# An antibody against a DUF2171 domain

The surface our binder covers is mostly loops, with short stretches of helix and a little strand. It belongs to a DUF2171 domain-containing protein from Hyphomicrobiales, and the binder is an antibody Fv. All structures and outcomes here come from computation, and none has been measured.

Here is the target: MASASQIREHMDVISSDKKTVGKVDHMEGTDKIKLTKQSSPDGQHHHFIPMSWVDHVDQHVHLNKSGADVTLHWQHGRQ

And here is the starting antibody: VH: QVQLVQSGAEVKKPGASVKVSCKAFGYTFTDYAIHWVRQAPGQGLEWVGWIYPGDGDTNYAQKFQGRVTMTRDTSISTAYMELSRLRSDDTAVYYCARSRLSLYAFDIWGQGTMVTVSS VL: DIQMTQSPSSVSASVGDRVTIACRASESLSIFFNWYQQRPGKAPQLLIYADTVLQSGVPSRFSGSGSGTDFTLTINSLQPEDFATYYCQQVKRLPWTFGGGTKLEIK

Predicted starting complex, target first:
């Protein structure tokens, strides 16, 4: 469906309930989207979301997960 | 079952330091962040900072930077907050609270430690 | 810093009433918003996180609504144990900040 090549730096990432959850930093391989540090509440660590959460891509990355589901399950970078 | 237990009340003079402990029970201490939040008498809540016990990483609110140090001892599942150069307006109840690492909702709180700073 | 403004500062209500408490943020918060209850002499307890998600064990008479800058906590059918001070919190950007609190008093 959506492919890793459609995901570009600075794109907004939008939840299924239309909340902005962050901005793309870059793809980590072909299976994870790395979000900017500024997208994380601590401002110091990246979060990662799987490509399987992507519903479609236009000017933005649109997820099939609600904003709440994103924050419950996204991967903290620990760095 | 899951709980945070804090050290007892402290009375200090201006210029002194205080070190408050927060011992975790019933969960894996290194899987959650520990936050410190204070509440002056009759006032609201103020976030002081956090420590991630897994690697000891810390983040302090700017107003406390240079006066606060947060540490932990993973062998006894205990976090510490030390506040130096105490002033009378540091008088407050100091709470520890945990959160998931990437979801900053404070789901378990310690009972609070009253720190009184008076000359 | 993100400023959190709660209103009203206090409210009096009777058992069985529906009560609403408002919180306004100085910038959009998206999903980075929580509610806490603090009973007199006790530590705060988490009620709601991620804007609207009820914490485990919280009675269903509590609900959260709103988005962006404007958030509401609703208590349907107020119970005697709901007498407390309620705090909103943003966790979008450090430092985390709390609202000034709303004290709910039983008539």
């Amino acid at each position: 469906m959506a492919s890793a090549s459609q995901i570009r730096e600075h794109m907004d990432v939008i939840s299924s309930d239309k909340k902005t959850v962050g901005k793309v930093d870059h793809m980590e391989g072909t299976d994870k989207i790395k979000l900017t540090k500024q997208s994380s509440p601590d401002g110091q660590h990246h979060h990662f979301i799987p490509m399987s959460w992507v519903d479609h891509v236009d000017q933005h990355v649109h997820l099939n997960k609600s904003g709440a589901d994103v924050t419950l399950h996204w991967q903290h970078g620990r760095q | 079952q899951v709980q945070l237990v804090q050290s007892g009340a402290e009375v200090k003079k201006p210029g002194a330091s205080v070190k408050v402990s927060c011992k975790a029970f019933g969960y894996t201490f290194t899987d959650y962040a520990i936050h410190w939040v204070r509440q002056a008498p009759g006032q609201g809540l103020e976030w002081v900072g956090w420590i991630y016990p897994g690697d000891g990483d810390t983040n302090y609110a700017q107003k406390f930077q240079g006066r606060v140090t947060m540490t932990r001892d993973t062998s006894i599942s205990t976090a510490y907050m030390e506040l130096s150069r105490l002033r009378s307006d540091d008088t407050a109840v100091y709470y520890c609270a945990r959160s998931r690492l990437s979801l900053y909702a404070f789901d378990i709180w310690g009972q609070g430690t009253m720190v009184t700073v008076s000359s | 810093d993100i400023q959190m403004t709660q209103s009203p500062s206090s409210v009096s209500a009777s058992v069985g009433d529906r009560v609403t408490i408002a919180c306004r943020a100085s910038e959009s918060l998206s999903i980075f918003f929580n509610w806490y209850q603090q009973r007199p002499g006790k530590a705060p307890q988490l009620l709601i996180y991620a804007d609207t998600v009820l914490q485990s064990g919280v009675p269903s008479r509590f609900s959260g609504s709103g988005s962006g800058t404007d958030f509401t906590l609703t208590i349907n059918s107020l119970q005697p144990e709901d007498f407390a001070t309620y705090y909103c919190q943003q966790v979008k950007r450090l430092p985390w900040t709390f609202g000034g609190g709303t004290k709910l008093e039983i008539k």

Numbering runs sequentially along each chain and follows no antibody scheme. At the start, heavy-chain CDR-H3 lies against target Trp74 and His76 and reaches the loop carrying Pro41 and Asp42. Light-chain CDR-L3 meets that same loop, while CDR-L1 and CDR-L2 cover target Lys19 and the helix from Gly67 to Leu72. Each trial makes replacements in the best design so far, which we call the template, and is compared with it.

## CDR-H3 and its light-chain neighbours

Trial 1 combines heavy-chain S102P with light-chain L94E, and the design ranks worse. In the template, heavy-chain Ser102 hydrogen-bonds through its backbone to target Trp74, and light-chain Leu94 rests against target Asp42. The variant cannot be placed reliably on the target, so we cannot say what either new residue does.

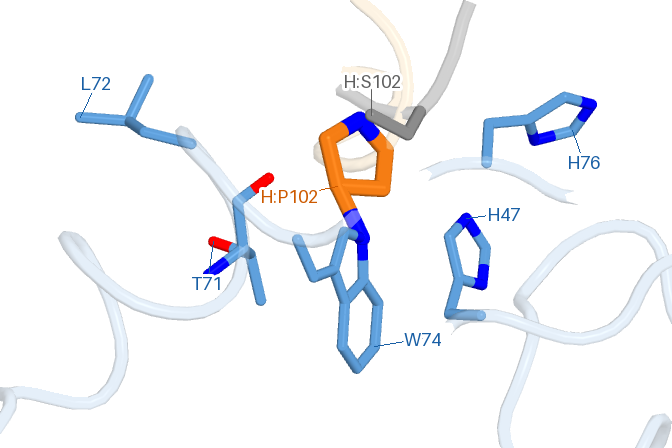
Heavy-chain S102P, with the old side chain in gray, the new one in orange, and target residues including Trp74 and His76 in blue. Throughout, dashed lines are the polar contacts of just the one model drawn; the text counts only contacts that most of the models share.

Trial 2 makes heavy-chain L101I and S102Y, and predicted binding is weaker. Before the change, Leu101 leans on target His76, next to the backbone bond from Ser102. A beta-branched residue followed by a bulky ring might strain this part of CDR-H3, but the modelled complex is too uncertain to check.

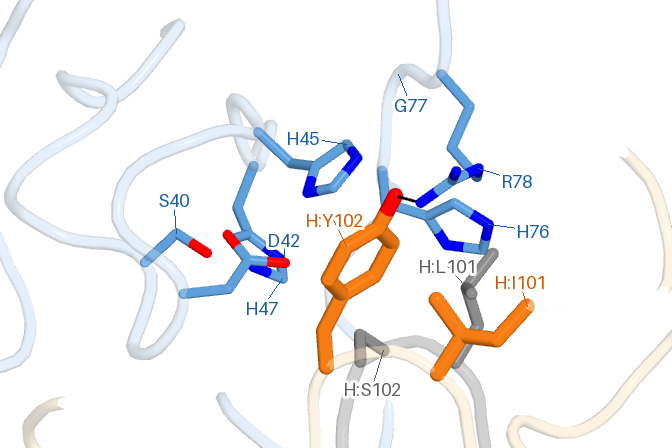
Heavy-chain L101I and S102Y, shown with target His47, His76 and Arg78.

In trial 3, heavy-chain S102P comes with light-chain T52V, and the pair ranks far worse. Light-chain Thr52, in CDR-L2, has no lasting contact with the target to lose. Again we get no trustworthy arrangement, and the contacts leave the size of the drop unexplained.

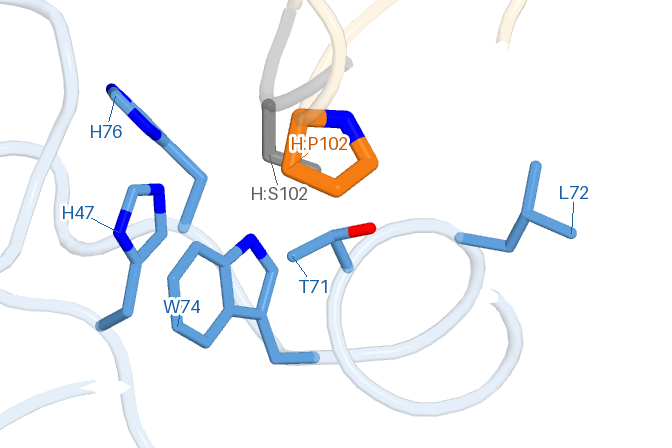
Heavy-chain S102P, shown with target Thr71, Leu72, Trp74 and His76.

Trial 4 makes heavy-chain S102P alone, and it is predicted to be damaging. Proline removes both the hydroxyl and the backbone NH, and it restricts the shape of the loop. Any of these could disturb the fit against target Trp74 in this template, although the variant's position is too doubtful to tell us which.

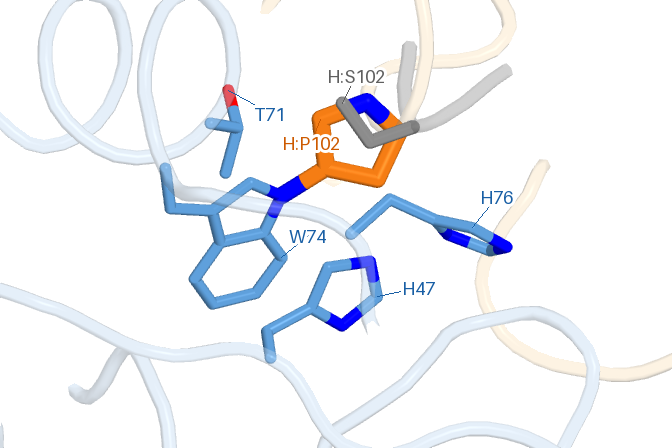
Heavy-chain S102P near target His47, Thr71, Trp74 and His76.

Trial 5 pairs heavy-chain Y104F with light-chain I31Y, and by the model it is far less likely to bind. Heavy-chain Tyr104 sits against target Pro41 and hydrogen-bonds to Asp42, while light-chain Ile31 nestles among target Lys19, Val21, Gly67 and Thr71. One replacement removes a hydroxyl and the other may crowd its site. With no dependable structure, both remain suspects.

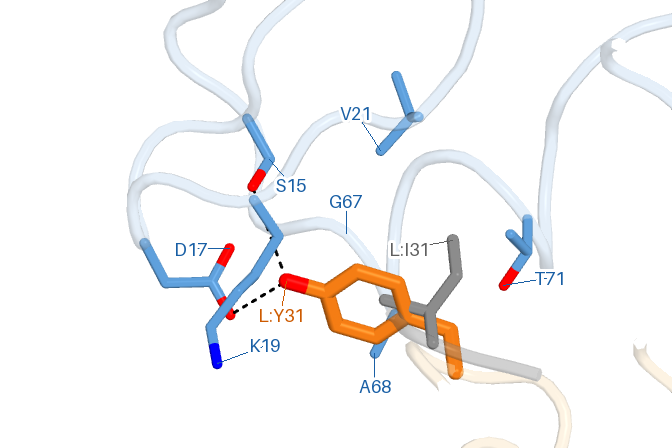
Light-chain I31Y among target Lys19, Val21, Gly67 and Thr71.

## The light-chain face

Trial 6 takes light-chain L94E by itself, and it is predicted to be tolerated, with essentially no change in rank. Glutamate lies against target Asp42 just as leucine does. You might expect the acids to repel, so perhaps the new carboxylate can turn toward water. We keep the starting template.

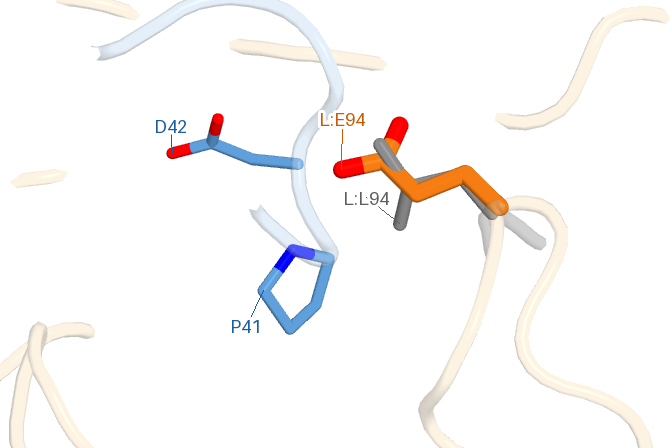
Light-chain L94E beside target Pro41 and Asp42.

Trial 7 makes light-chain V91I and K92R in CDR-L3, and the design ranks better. Position 91 only grazes target Pro41, before and after. Lys92 merely brushes target Ser40 and Pro41, whereas Arg92 hydrogen-bonds to the backbone of target Gln38. Arginine's reach and its hydrogen-bond donors suit an exposed carbonyl, which may explain the gain, though the replacements are not separated here. Elsewhere, heavy-chain Asn59 loses its bond to target Gln44. Both replacements enter the template.

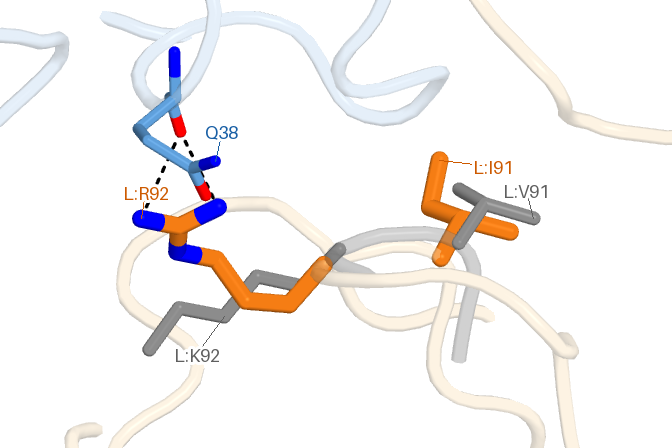
Light-chain V91I and K92R, shown with target Gln38.

With light-chain I31V and Y49L in trial 8, predicted binding is stronger. Val31 stays against target Lys19 and Gly67, though in this structure it no longer reaches Val21 or Thr71. Framework position 49 skims target Leu72 as either residue, but light-chain Val53 now settles against that leucine. Smaller side chains may let the light chain sit more comfortably along the helix. We carry both forward.

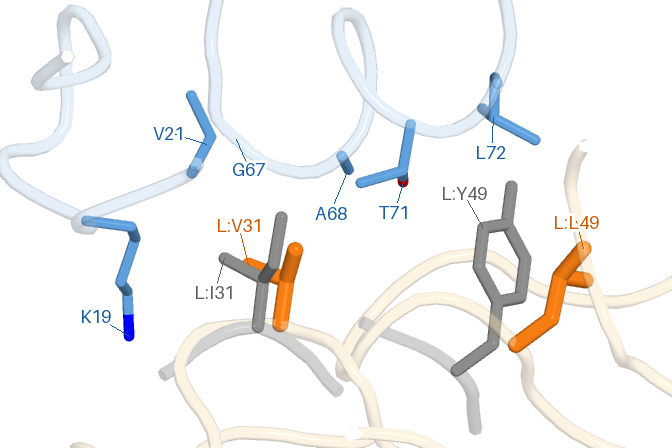
Light-chain I31V and Y49L, with target Lys19, Gly67, Thr71 and Leu72.

## The heavy-chain loops and the target helix

Trial 9 reverses a charge with heavy-chain R100E, and this is predicted to be advantageous. Arg100 has only a glancing contact with target Leu72, and Glu100 has no consistent partner on the target. The new contacts appear elsewhere: heavy-chain Trp50 meets target Gln44, heavy-chain Leu103 meets Leu72, and heavy-chain Tyr104 meets His47. The benefit therefore looks indirect, perhaps through the shape or charge of CDR-H3. Glu100 joins the template.

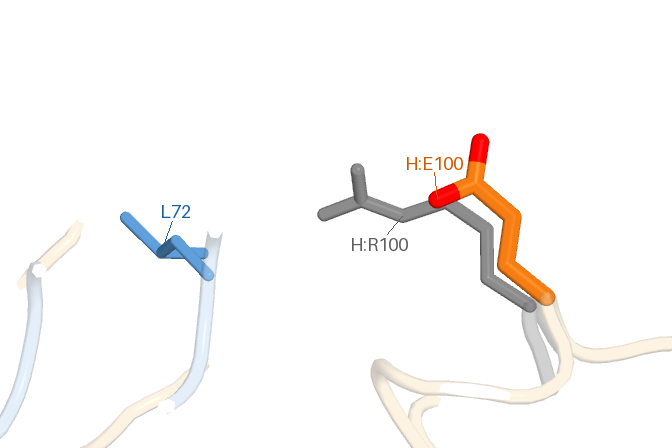
Heavy-chain R100E, shown with target Leu72.

Trial 10 makes heavy-chain S102P and L103T, and it ranks about the same. In this template, Ser102 has its own backbone bond to target Trp74 and also bonds to the backbone of Trp74 and His76. Proline keeps only the first of these. Thr103 still touches target Leu72, and heavy-chain Tyr104 gains close contact with target His76, which may compensate. So proline can be accommodated in this setting, but the template is unchanged.

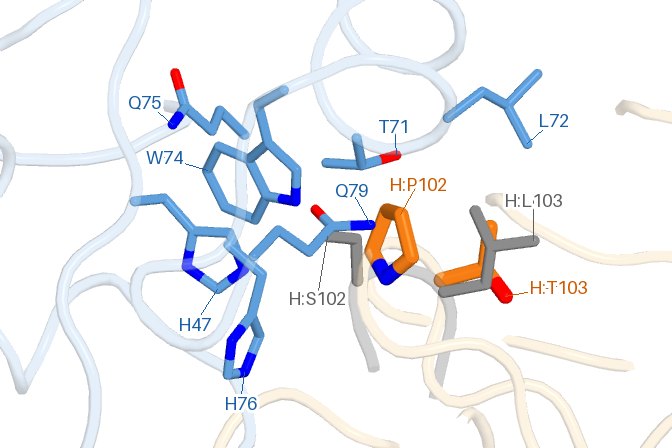
Heavy-chain S102P and L103T, with target Leu72, Trp74 and His76.

Trial 11 makes heavy-chain W50E in CDR-H2, and predicted binding is much weaker. The tryptophan lies against target Gln44, while glutamate finds no stable contact. The losses spread: heavy-chain Tyr104 leaves target His47, light-chain Ile91 loses the contact it now has with target Pro41, and light-chain Trp96 loses its bond to that proline's backbone. The large ring probably supports this whole region, and an acid near target Asp42 may add to the cost.

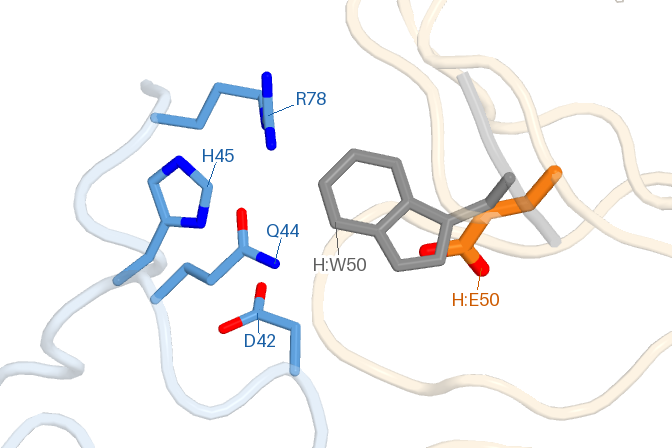
Heavy-chain W50E, with target Asp42, Gln44, His45 and Arg78.

In trial 12, heavy-chain L103T accompanies the light-chain reversion L49Y, and the design ranks worse. Both positions remain against target Leu72, but light-chain Val53 loses its hold there. New contacts, from heavy-chain Trp50 to target Asp42 and His45 and from heavy-chain Asp55 to target Arg78, do not make up the difference. Possibly the larger tyrosine keeps Val53 away from the helix.

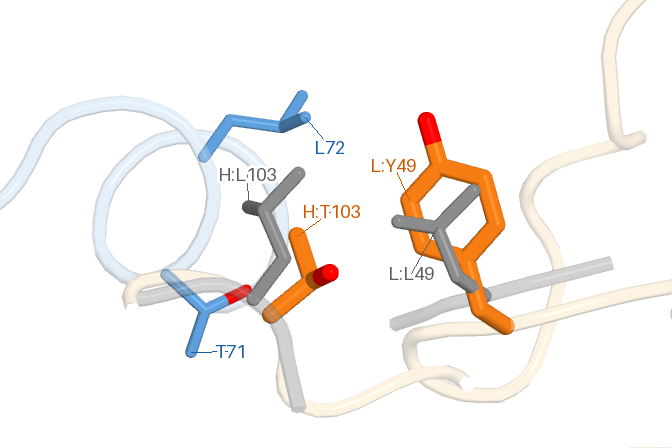
Heavy-chain L103T and light-chain L49Y, with target Thr71 and Leu72.

Trial 13 brings heavy-chain S102P and light-chain L94E to the current template, and the model finds it far less likely to bind. Pro102 touches target Trp74 and keeps its own backbone bond there, but serine's further bonds to the target backbone are gone. Glu94 stays beside target Asp42. Heavy-chain Tyr104 gains contact with target His76, while heavy-chain Trp50 and Asn59, both engaging target Gln44 in this template, let go of it. Each replacement has been tolerated in another setting, so context seems to matter.

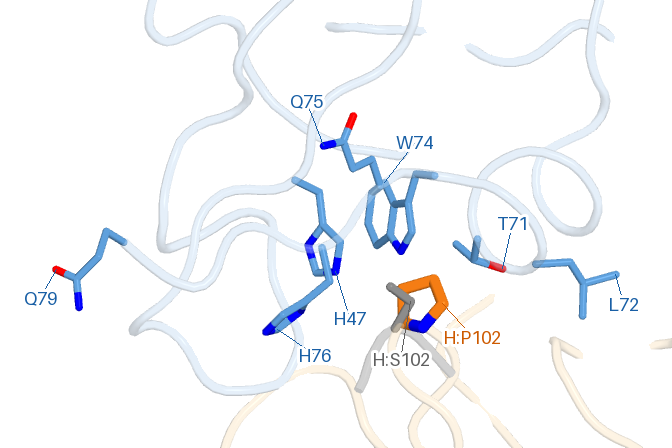
Heavy-chain S102P, with target Trp74, Gln75 and His76.

Trial 14 combines heavy-chain D57S with light-chain V31H, and it ranks far worse. The salt bridge from Asp57 to target Arg78 becomes a hydrogen bond from serine. His31 bonds to target Thr71 and the Gly67 backbone, but gives up valine's contact with Lys19. Although heavy-chain Leu103 gains target Thr71, light-chain Phe32 and Leu49 lose their helix contacts, and heavy-chain Trp50 loses target Gln44. The lost charge pair, a disturbed fit along the helix, or both could outweigh the new hydrogen bonds.

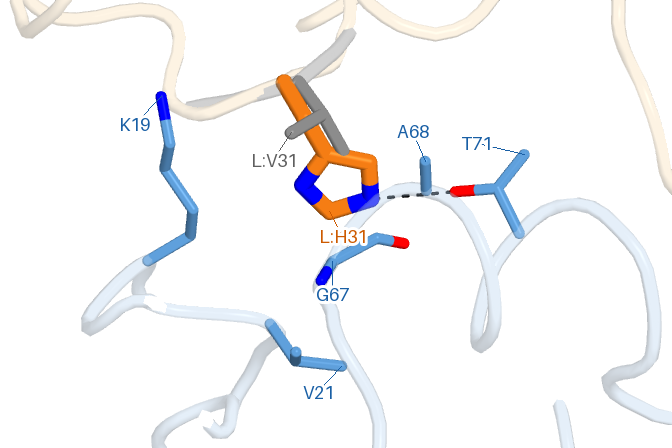
Light-chain V31H among target Lys19, Gly67 and Thr71.

Trial 15 isolates heavy-chain L103T, and predicted binding is about unchanged. Threonine covers target Leu72 as leucine does, although heavy-chain Tyr104 slips away from target His47. A smaller side chain seems sufficient here, which points to light-chain L49Y as the likelier cause of the decline in trial 12. The template keeps Leu103.

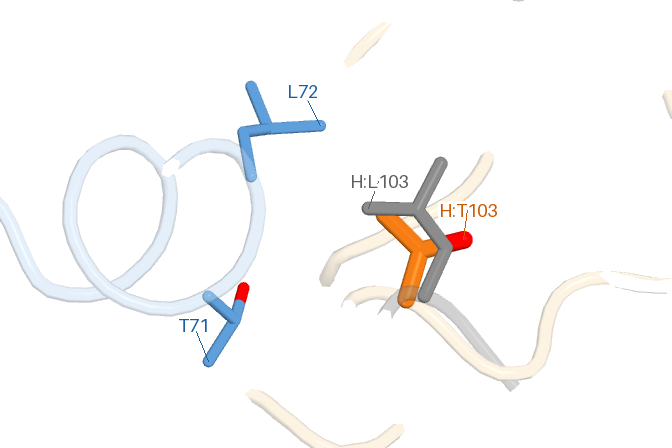
Heavy-chain L103T beside target Thr71 and Leu72.

## Around target Pro41

Trial 16 makes heavy-chain Y104F and light-chain T52L, a combination predicted to be severely damaging. Phenylalanine still lies against target Pro41 and Asp42, but it lacks tyrosine's hydrogen bonds to Asp42 and His76 and its contact with His47. Light-chain position 52 loses a faint touch on target Ala68. Light-chain Leu49, Ile91 and Arg92 also lose contacts, while heavy-chain Leu101 gains target Gln79. The missing hydroxyl is a plausible cause, but Y104F is never tested alone, and trial 3 also fell steeply with a change at light-chain Thr52.

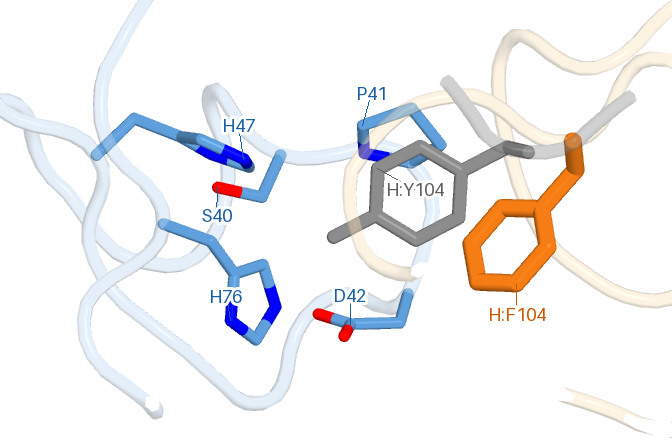
Heavy-chain Y104F, with target Pro41, Asp42, His47 and His76.

With light-chain F32Y and R93L in trial 17, predicted binding is much weaker. Tyr32 retains phenylalanine's contacts with target Pro41, Thr71 and Trp74, and adds hydrogen bonds to the backbone of Val21 and Ser39. Leu93 loses arginine's slight contact with target Pro41, and neighbouring light-chain Arg92 releases target Gln38. Burying the hydroxyl might be costly, or CDR-L3 might shift, but the contacts do not fully explain so large a fall.

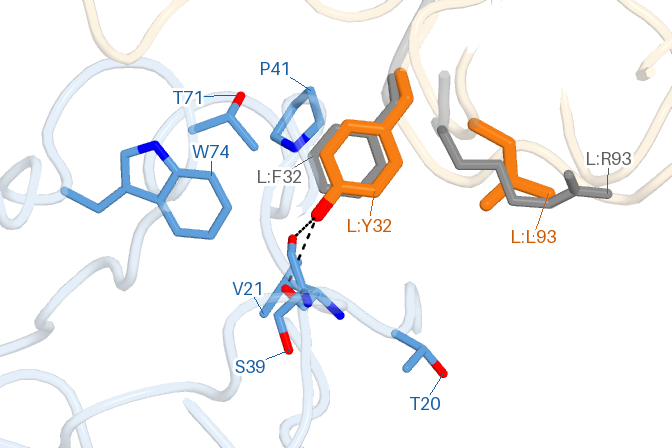
Light-chain F32Y and R93L, with target Val21, Ser39, Pro41 and Trp74.

Trial 18 joins heavy-chain S102P to the light-chain reversion I91V, and the design ranks far worse. Pro102 rests on target His76 with none of serine's hydrogen bonds, and Val91 scarcely reaches target Pro41. Farther off, heavy-chain Asp57 and Asn59 lose target Arg78 and Gln44 respectively, and light-chain Leu49 loses target Leu72. This suggests a general loosening that we cannot assign to either replacement.

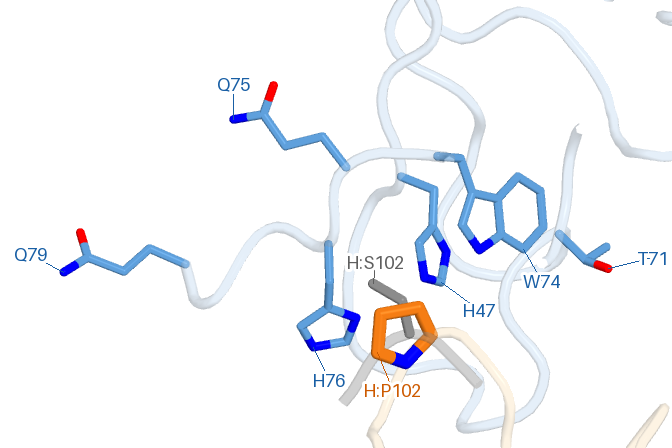
Heavy-chain S102P, with target His47, Trp74 and His76.

## The whole interface

The best design is the template from trial 9, which ranks far better than the start and has a confidently predicted interface. It carries heavy-chain R100E and light-chain I31V, Y49L, V91I and K92R.

Here is its sequence: VH: QVQLVQSGAEVKKPGASVKVSCKAFGYTFTDYAIHWVRQAPGQGLEWVGWIYPGDGDTNYAQKFQGRVTMTRDTSISTAYMELSRLRSDDTAVYYCARSELSLYAFDIWGQGTMVTVSS VL: DIQMTQSPSSVSASVGDRVTIACRASESLSVFFNWYQQRPGKAPQLLILADTVLQSGVPSRFSGSGSGTDFTLTINSLQPEDFATYYCQQIRRLPWTFGGGTKLEIK

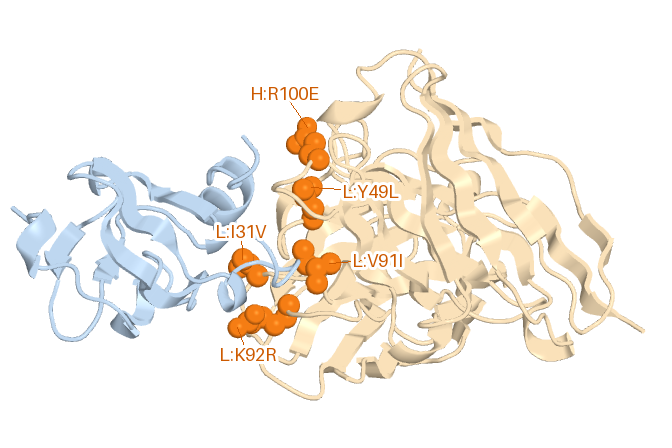
The whole final complex, with the target in pale blue, the binder in pale orange, and side chains that differ from the start as orange spheres.

So what does this target want from a binder? Around target Pro41 and Asp42, the predictions favor aromatic and aliphatic side chains: heavy-chain Tyr104, with its hydroxyl, and light-chain Phe32, Ile91 and Trp96. Next door, at target Gln44, they favor keeping the large ring of heavy-chain Trp50. Along the target helix, they favor modest hydrophobic residues, with light-chain Val31 against Gly67 and Thr71, and light-chain Leu49 and Val53 against Leu72.

Polar contacts complete the modelled interface. Heavy-chain Ser102 bonds to the target backbone at Trp74 and His76, and light-chain Arg92 does so at Gln38. Acids answer the target's positive charges, with heavy-chain Asp55 and Asp57 at Arg78 and light-chain Asp51 at Lys19. Glutamate is preferred to arginine at heavy-chain position 100, even without a direct contact. There is some freedom at heavy-chain position 103 and, at least in the starting design, at light-chain position 94.

The predictions argue against glutamate at heavy-chain position 50 and, in most settings, proline at heavy-chain position 102. On the less certain evidence of paired replacements, they also disfavor rings at light-chain positions 31 and 49, a hydrophobic substitute for light-chain Thr52, light-chain F32Y together with R93L, and removal of the heavy-chain Tyr104 hydroxyl or Asp57 charge. Above all, they favor preserving the fit across the whole surface, since a new hydrogen bond in one place can come with lost contacts in another.